Side-chain replacements in a minibinder against a bacterial SseB N-terminal domain-containing protein

Target, a bacterial SseB protein N-terminal domain-containing protein: MFQFFKKKIENTKTISDYKKQYLREKTTESIEALFKELKQSKVWVPFNASLMDGSDEQEGVRLKPDILRKGDDYFYPCFLTEQDIPKDYYDRFSWLQIPFTDCLFTAERIGKFPVRGIVLDAFSDPVEIDKGVFEAIRQC

Starting binder: NEIEKKFAKLIAKIKKNPNLLHFEPPQPDPNAPPSPDLKTRVKQKPSKLPSVPPKIQRKYFDELFEENGSEPLREAIEQYEQQ

Computed backbone of the complex, before any changes:
């Protein structure tokens, strides 16, 4: 009975609360809870668009994602909220809000430029998510 | 305004033909030194193509992706992957 009542109250827990709990605890249980919540969440990702010259070439719009670097490793950035993105970075890009699972899809398929994984909230309390765990995320 | 008119026309065409939305992978400078943390953007070669101001991009992308979800992005990435 008390457990059932607590379960209803905890339904107000935000994706940010799950992230804070993981960063504090660093346990298998806390990261799995975060991943389960992320699978149901949308994230903000940065792009720039340019116009393709249609005279002799294929016409259209070309999207170019931004990437971040740590040491020799590259990460595809995503963000939980627009408010936590620094203004000078936010103002440089267009922003798309996409399902987190599409962020995984994109990072896996950048093709000729391998990223190591994704980084959530790079400019605040970052969580680095290696490609090696993407399938585990999909299964949890 | 000329850039916005062209962009709006292309976005309208993309709604009918998603193949007009193309993915360009990042192209970091291979000679750039390693970054000590994630807060330093990777320098990339500038595009020679006309850039669309971010505010204008956002206006039309919000419309496109609200109507179609993320499918236009996924299709553009899949096309790039096939090359």
């Amino acid at each position: 009975m008390f457990q059932f009542f607590k379960k209803k109250i905890e339904n107000t827990k935000t994706i940010s609360d799950y992230k804070k709990q993981y960063l504090r605890e660093k346990t298998t249980e806390s990261i799995e809870a975060l991943f389960k919540e992320l699978k149901q969440s949308k994230v903000w990702v940065p792009f720039n668009a340019s116009l393709m010259d249609g005279s002799d070439e294929q016409e259209g719009v070309r999207l170019k994602p931004d990437i971040l670097r740590k040491g020799d490793d590259y990460f595809y950035p995503c963000f939980l909220t627009e408010q936590d993105i620094p203004k000078d970075y936010y103002d440089r890009f267009s922003w798309l809000q996409i399902p987190f699972t599409d962020c995984l899809f994109t990072a896996e398929r950048i093709g000729k430029f391998p990223v190591r994984g994704i980084v959530l909230d790079a400019f605040s309390d970052p969580v680095e998510i290696d490609k090696g765990v993407f399938e585990a995320i999909r299964q949890c | 305004n000329e850039i916005e008119k062209k962009f709006a026309k292309l976005i309208a065409k993309i709604k009918k033909n998603p193949n007009l939305l193309h993915f360009e992978p990042p192209q970091p400078d291979p000679n750039a030194p390693p970054s000590p943390d994630l807060k330093t953007r990777v320098k990339q070669k500038p595009s020679k193509l006309p850039s669309v101001p971010p505010k204008i991009q956002r206006k039309y992308f919000d419309e496109l992706f609200e109507e179609n979800g993320s499918e236009p992005l996924r299709e553009a990435i899949e096309q790039y992957e096939q090359q």

All structures and binding outcomes here were predicted by computation, not measured.

The first candidate, S35T/F61T, was a large predicted downgrade to binding. In the starting binder, loop residue S35 hydrogen-bonded to the backbone of target R69 and G71, and F61 in the second helix rested on target A49, L63 and L96. The variant could not be placed reliably. Threonine was probably too small to cover the nonpolar patch under F61, though the two effects were not separated.

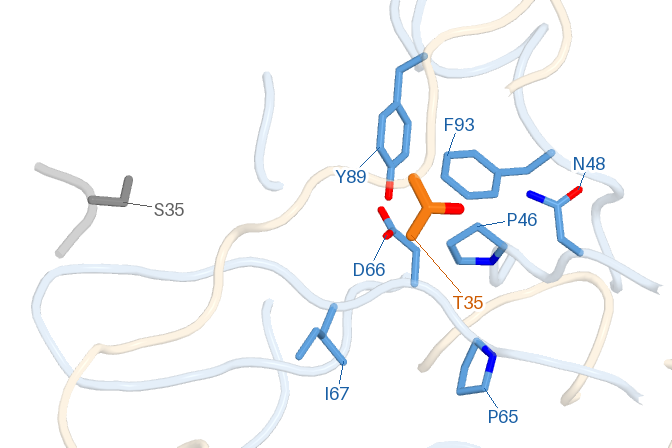
S35T laid onto the earlier pose, with the old side chain gray, the new one orange and target residues, including P65, D66 and I67, blue. Throughout, dashed lines are the polar contacts of just the one model drawn; the text goes by what most predictions agree on, which may be fewer bonds.

Relative to the starting design, F7Y/P28M made the predicted interaction neither stronger nor weaker, and it was not kept. In the binder's first helix, Y7 preserved the ring's packing on target L51 and V61. Binder loop residue M28 touched target F113 but gave up proline's contacts with I67 and Y74. New contacts elsewhere, including a backbone hydrogen bond from binder T40 to target R69, may have compensated.

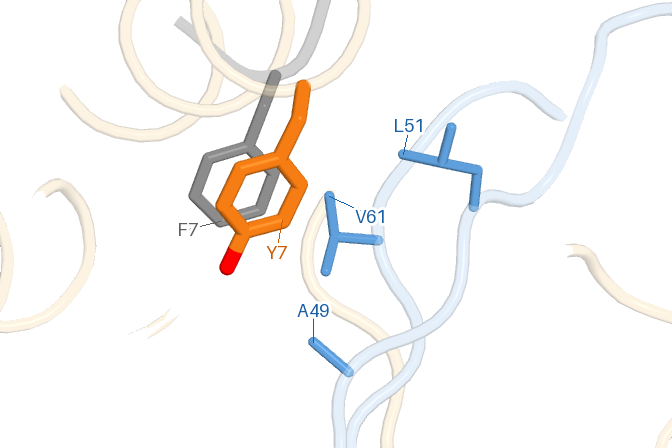
F7Y with target A49, L51 and V61.

The L21I/R41K candidate looked like a worse binder than the starting design in the model. On the binder's strand, I21 kept target L63 but lost V61. Binder loop residue R41 had formed a salt bridge with target D66 and lain against Y89 and F93. Lysine did neither, yet stayed near the positive charge of target R92. Either loss could have explained the decline.

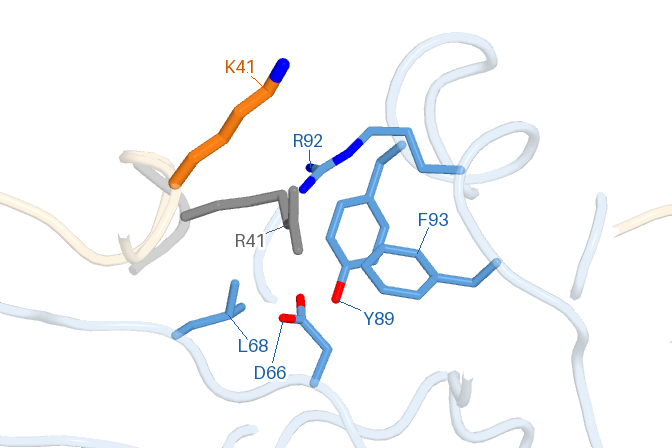
R41K with target D66, Y89, R92 and F93.

For L38V/F61R, predicted affinity declined steeply from the best design so far. Binder loop residue L38 had sat against target K70, F75, V119 and E128. Valine shortened that side chain, while arginine at binder position 61 brought a charge to a nonpolar patch. Both were plausible costs, but no dependable complex emerged to show them.

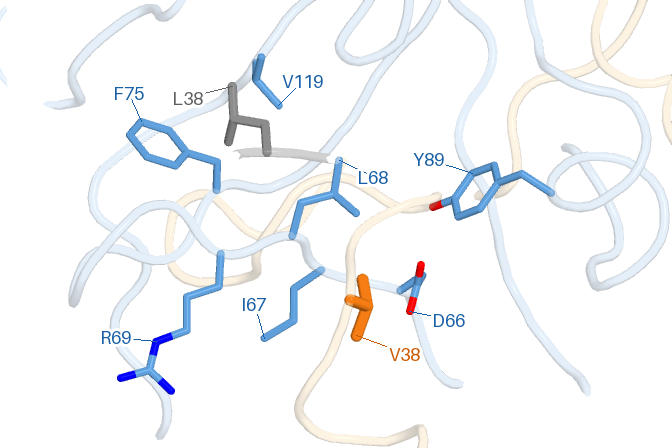
L38V laid onto the earlier pose, with target L68, R69, F75 and V119.

L21N/S35N amounted to a major downgrade in computed binding. The model found no convincing arrangement for this candidate. Asparagine at binder position 21 would have offered a polar amide to target V61 and L63, probably a poor substitute for leucine. The other replacement may also have disturbed the binder loop's hydrogen bonds to target R69 and G71.

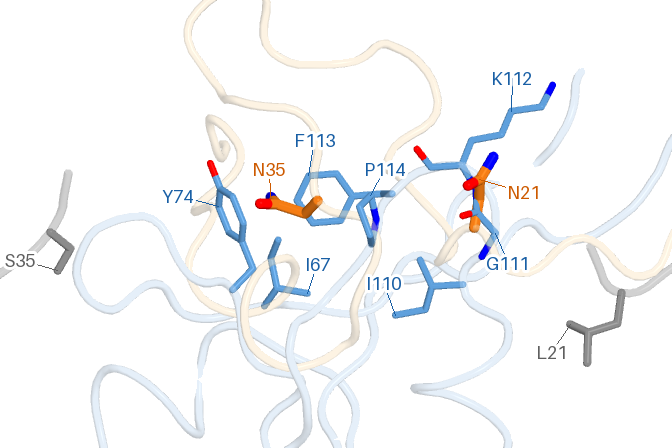
L21N/S35N laid onto the earlier pose, with target I67, Y74, I110 and F113.

Relative to the best design so far, L10H/N19Y made the predicted interaction much weaker. L10 in the binder's first helix had covered target E59, G60 and V61, whereas binder loop residue N19 had no consistent partner. That made the more polar histidine the likelier cause, although the variant's position was too uncertain to check.

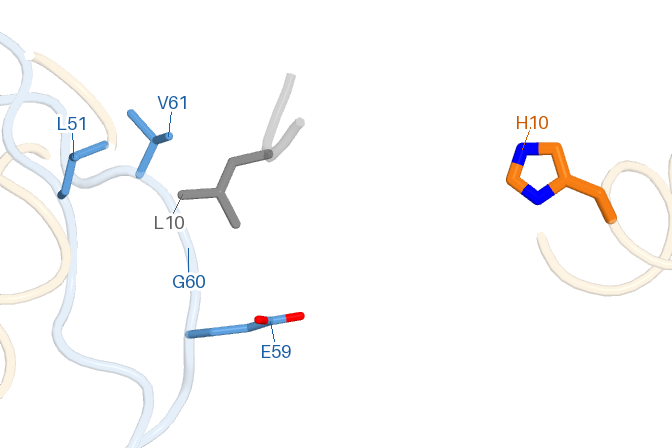
L10H laid onto the earlier pose, with target L51, E59, G60 and V61.

The L21V/F23M candidate was modelled as a far worse binder than the best design so far. Both replacements lay on the binder's strand, where V21 lost target V61 and M23 lost target I110, leaving them on L63 and P65 respectively. The salt bridge from binder E24 to target K64 also disappeared. The strand seemed to depend on well-fitted side chains as well as backbone pairing.

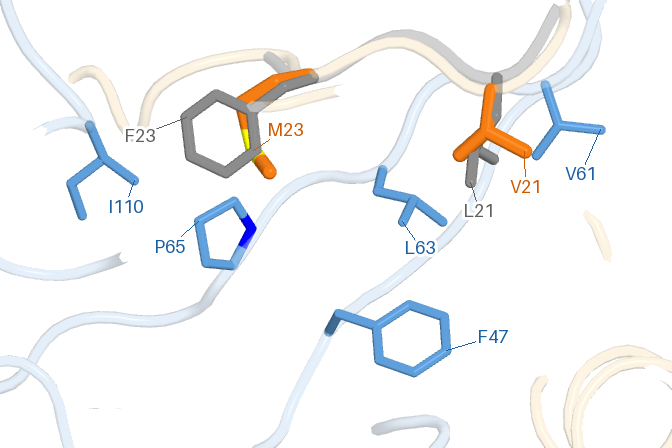
L21V/F23M with target V61, L63, P65 and I110.

With L20R/F61Y, expected affinity fell far below that of the best design so far. Binder loop residue L20 had touched target E59 and paired its backbone with V61. No trustworthy pose was obtained afterward. The tyrosine hydroxyl may have suited the nonpolar site of binder F61 poorly, but the arginine could equally have unsettled the approach to the strand.

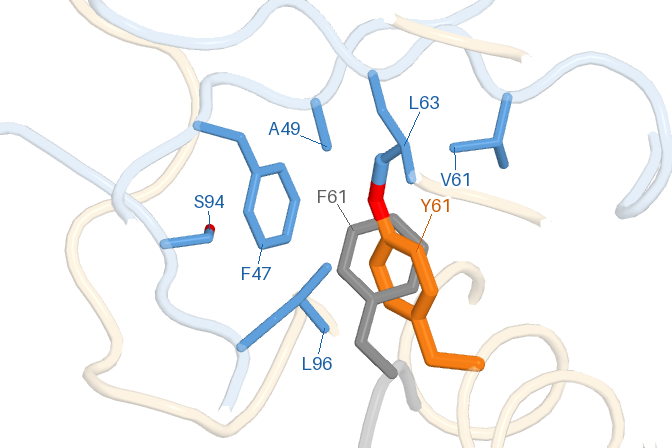
F61Y with target F47, A49, L63 and L96.

F7H/Y80S came out as a large downgrade to predicted binding. Binder F7 had covered target L51 and V61, and Y80 in the binder's third helix had rested on target G111. The new contacts could not be established. Since tyrosine had been tolerated at position 7, histidine may have been too small or polar there, though losing the ring at 80 could also have mattered.

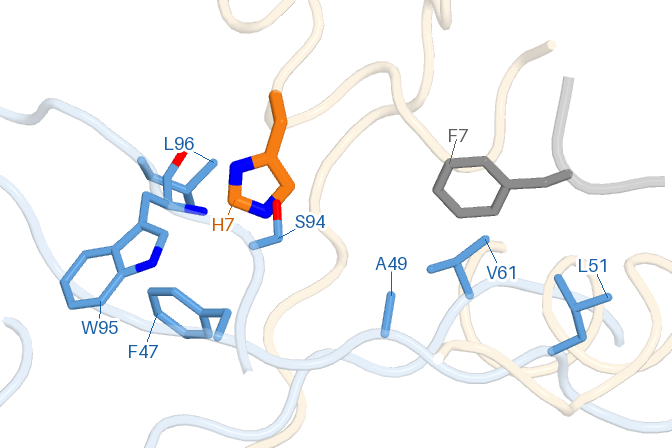
F7H laid onto the earlier pose, with target A49, L51 and V61.

Compared with the best design so far, L49K/R74D greatly weakened the computed interaction. Binder loop residue L49 had lain against target S50, L51, M52 and R62, and R74 in the third helix had formed a salt bridge with target D102. Lysine near target R62 and aspartate near D102 suggested charge repulsion at both sites, but the model settled on no clear complex.

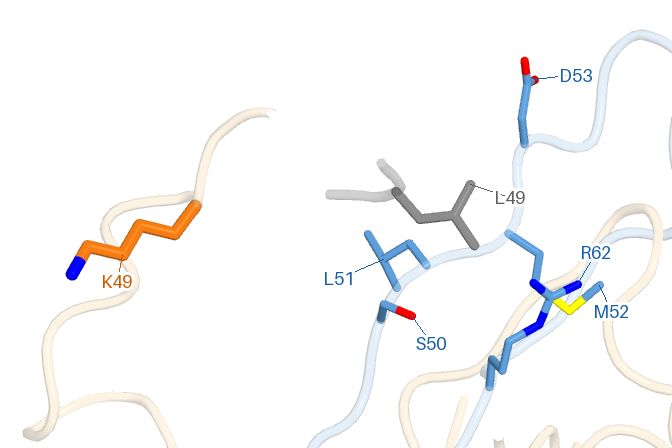
L49K laid onto the earlier pose, with target S50, L51, M52 and R62.

The R41P/F61D candidate looked like a much worse binder than the best design so far in the prediction. Its placement remained unresolved. Proline could not replace the salt bridge from binder R41 to target D66, and aspartate would have put a charge against target A49, L63 and L96. Every candidate replacing binder F61 had fared very poorly, though each carried a second replacement.

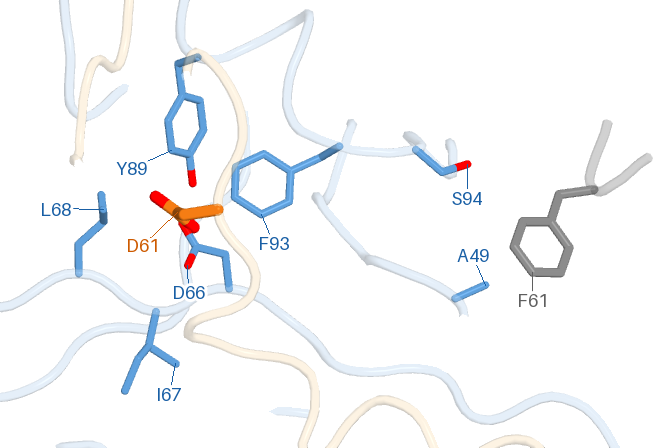
F61D laid onto the earlier pose, with target A49, F93 and S94.

For P26A/V42S, predicted affinity showed no real departure from the best design so far, and the starting sequence stayed. In the binder's long loop, A26 lost packing on target P65 and I110 but kept I67 and gained a backbone hydrogen bond with I110. Binder S42 gave up valine's contacts with target I67, L68, R69 and Y74. The contacts did not fully explain why this cost so little.

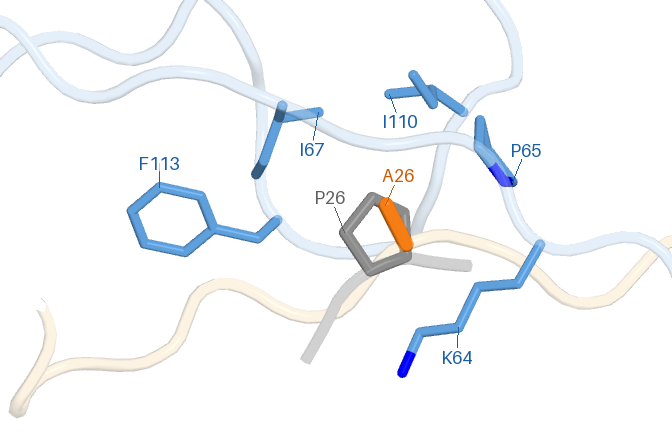
P26A with target P65, I67 and I110.

H22Y/A32D was a predicted upgrade to binding and became the best design so far. On the binder's strand, Y22 kept the backbone pairing with target V61 and L63 and the packing on M52 and G60. It exchanged histidine's hydrogen bond to the target E59 backbone for one to Q58, and also reached R62. Binder loop residue D32 made only the backbone hydrogen bond to target R69 that alanine had made. The larger ring seemed the likelier contributor, though a negative charge near R69 may have helped.

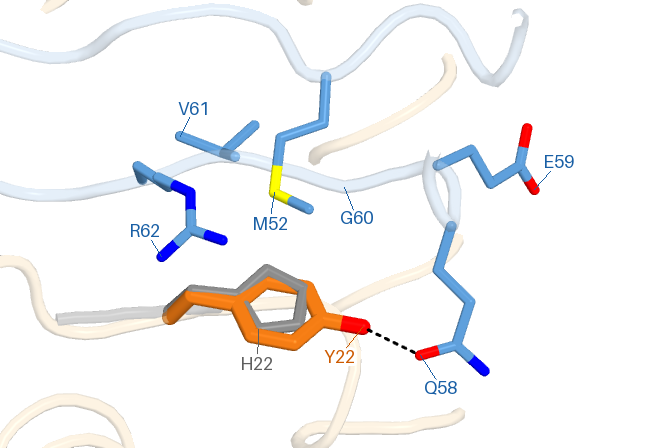
H22Y with target M52, Q58, G60 and R62.

Relative to that new best design, I14V/F65I made the modelled interaction weaker. In the binder's first helix, the shorter V14 no longer held contact with target V61. In the second helix, I65 still touched target L96, but binder Q57 lost its hydrogen bond and packing with target N48. Reduced nonpolar bulk may have loosened the fit of both helices.

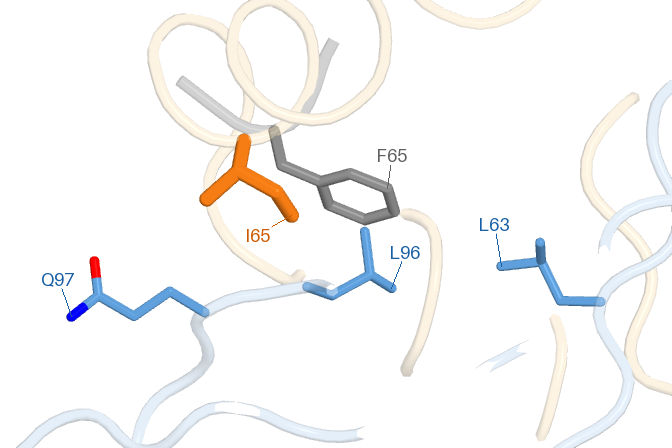
F65I with target L63, L96 and Q97.

The K39L/I77G candidate was predicted to bind worse than the best design so far. Binder loop residue K39 had contacted target R69, whereas leucine lay on a largely nonpolar patch formed by target K70, F75, V119, A122 and P126. In the binder's third helix, I77 had packed against target F105, T106 and R109, and glycine only grazed F105 and R109. That loss, perhaps with a less stable helix, probably outweighed any benefit from leucine.

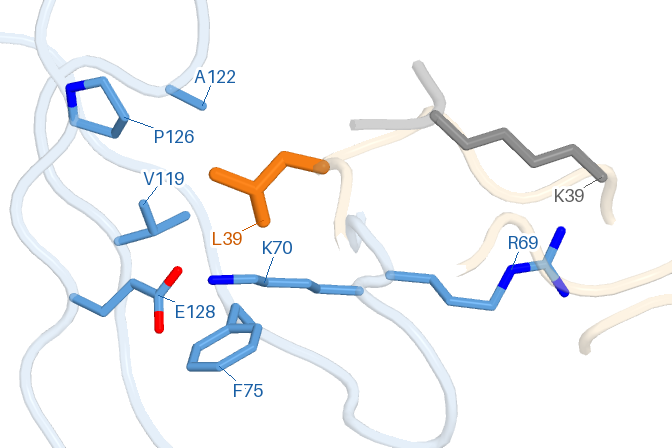
K39L, with the old binder laid onto the new pose, beside target K70, F75, V119, A122 and P126.

With Y22F/P50I, computed affinity stayed about level with the best design so far, and neither replacement was kept. Binder F22 lost the hydrogen bond to target Q58 but packed against it, along with M52, G60 and R62, suggesting that the ring mattered more than the hydroxyl. Binder loop residue I50 retained proline's backbone hydrogen bond with target L51.

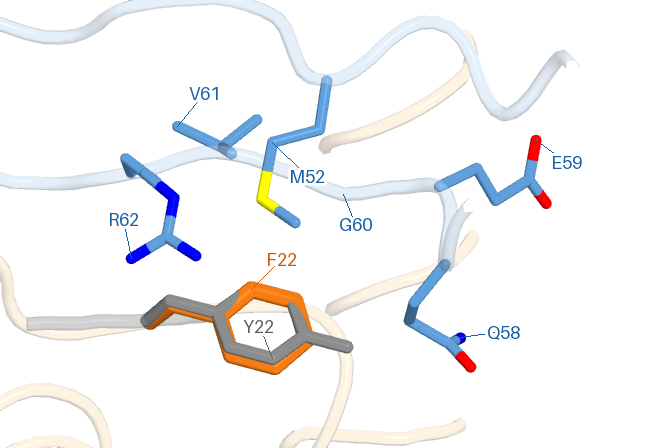
Y22F with target M52, Q58, G60 and R62.

E24I/R74K was neutral for predicted binding and was not carried forward. On the binder's strand, I24 packed along target R62 and K64 and paired with the L63 backbone, as glutamate had. Binder K74 preserved arginine's salt bridge with target D102 and its contact with F105, so either positive side chain appeared adequate.

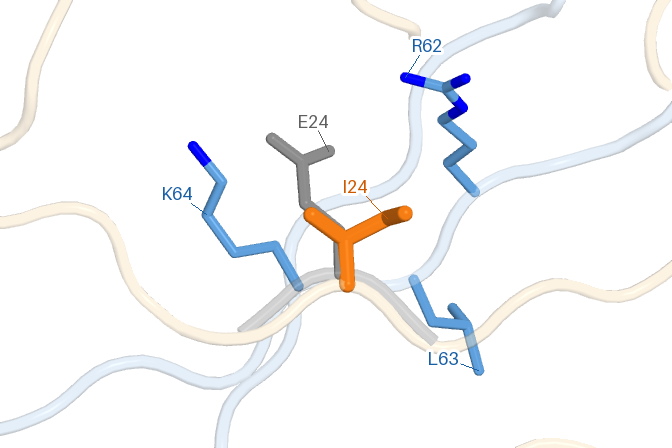
E24I with target R62, L63 and K64.

Relative to the best design so far, L38R/K39F made the predicted interaction stronger, and both replacements were kept. In the binder loop, L38 had by then been resting on target L68 and F123, and arginine only brushed R69 and K70. Binder F39 left lysine's contact with target R69 and spread across L68, K70, F75, V119, A122, P126 and E128. Binder D32 also gained a salt bridge with target R69. Covering that patch with a broad ring was a plausible source of the gain, although K39F was never tested alone.

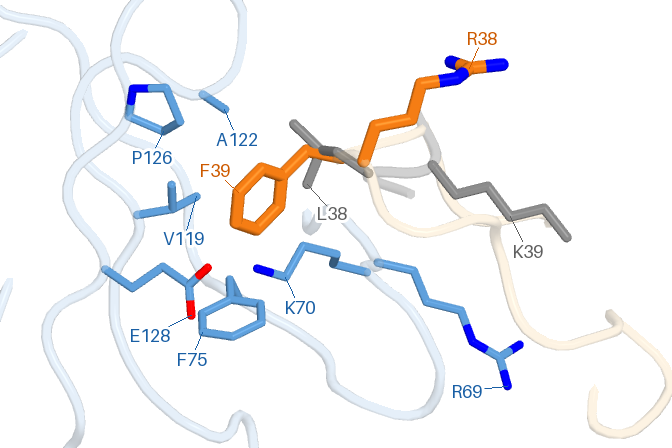
L38R/K39F, with the old binder laid onto the new pose, beside target R69, K70, F75, V119 and P126.

The Q57N/E81K candidate looked like a worse binder than the best design so far in the model. Q57 in the binder's second helix had hydrogen-bonded to target N48, S94 and the A49 backbone, and the shorter asparagine kept only the bond to S94. In the third helix, binder K81 replaced a salt bridge to target R109 with a close pair of positive charges. Both changes probably carried a cost.

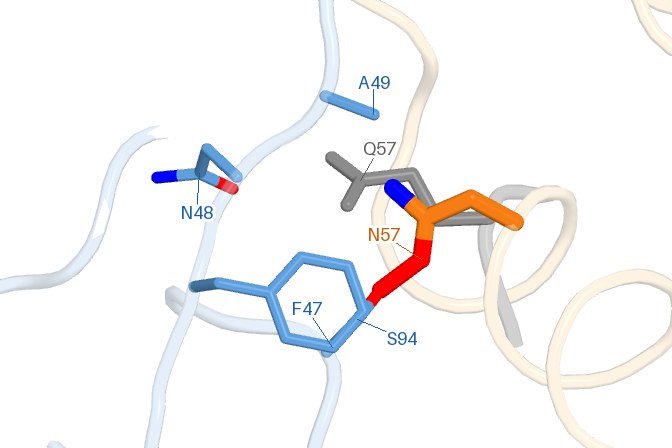
Q57N with target F47, N48, A49 and S94.

The best design overall carried H22Y/A32D/L38R/K39F and was predicted to bind better than the start: NEIEKKFAKLIAKIKKNPNLLYFEPPQPDPNDPPSPDRFTRVKQKPSKLPSVPPKIQRKYFDELFEENGSEPLREAIEQYEQQ

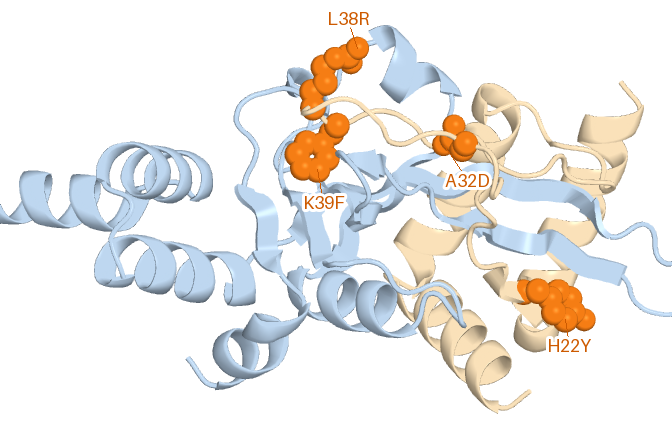
The final complex, with the target pale blue, the binder pale orange and the side chains that differ from the start as orange spheres.

Because replacements came in pairs, the preferences of single positions remained inferences. The predictions favored a binder strand paired with the backbone of target V61 and L63, carrying leucine at 21, tyrosine or phenylalanine at 22, and phenylalanine at 23. In the binder's helices they favored phenylalanine or tyrosine at 7, L10 and I14 around target V61, F61 on target A49 and L63, and I77 against target F105. In the loop, they favored phenylalanine at 39 over the patch around target F75 and V119.

Among polar positions, the predictions favored the reach of glutamine at binder 57, a positive charge at 74 near target D102, and negative charges at 81 near target R109 and possibly at 32 near target R69. Binder positions 24, 26, 28, 42 and 50 tolerated the replacements tried. The changes to avoid were shrinking the main nonpolar anchors, making them polar or charged, putting a beta-branched residue at 21, and setting like charges against each other across the interface.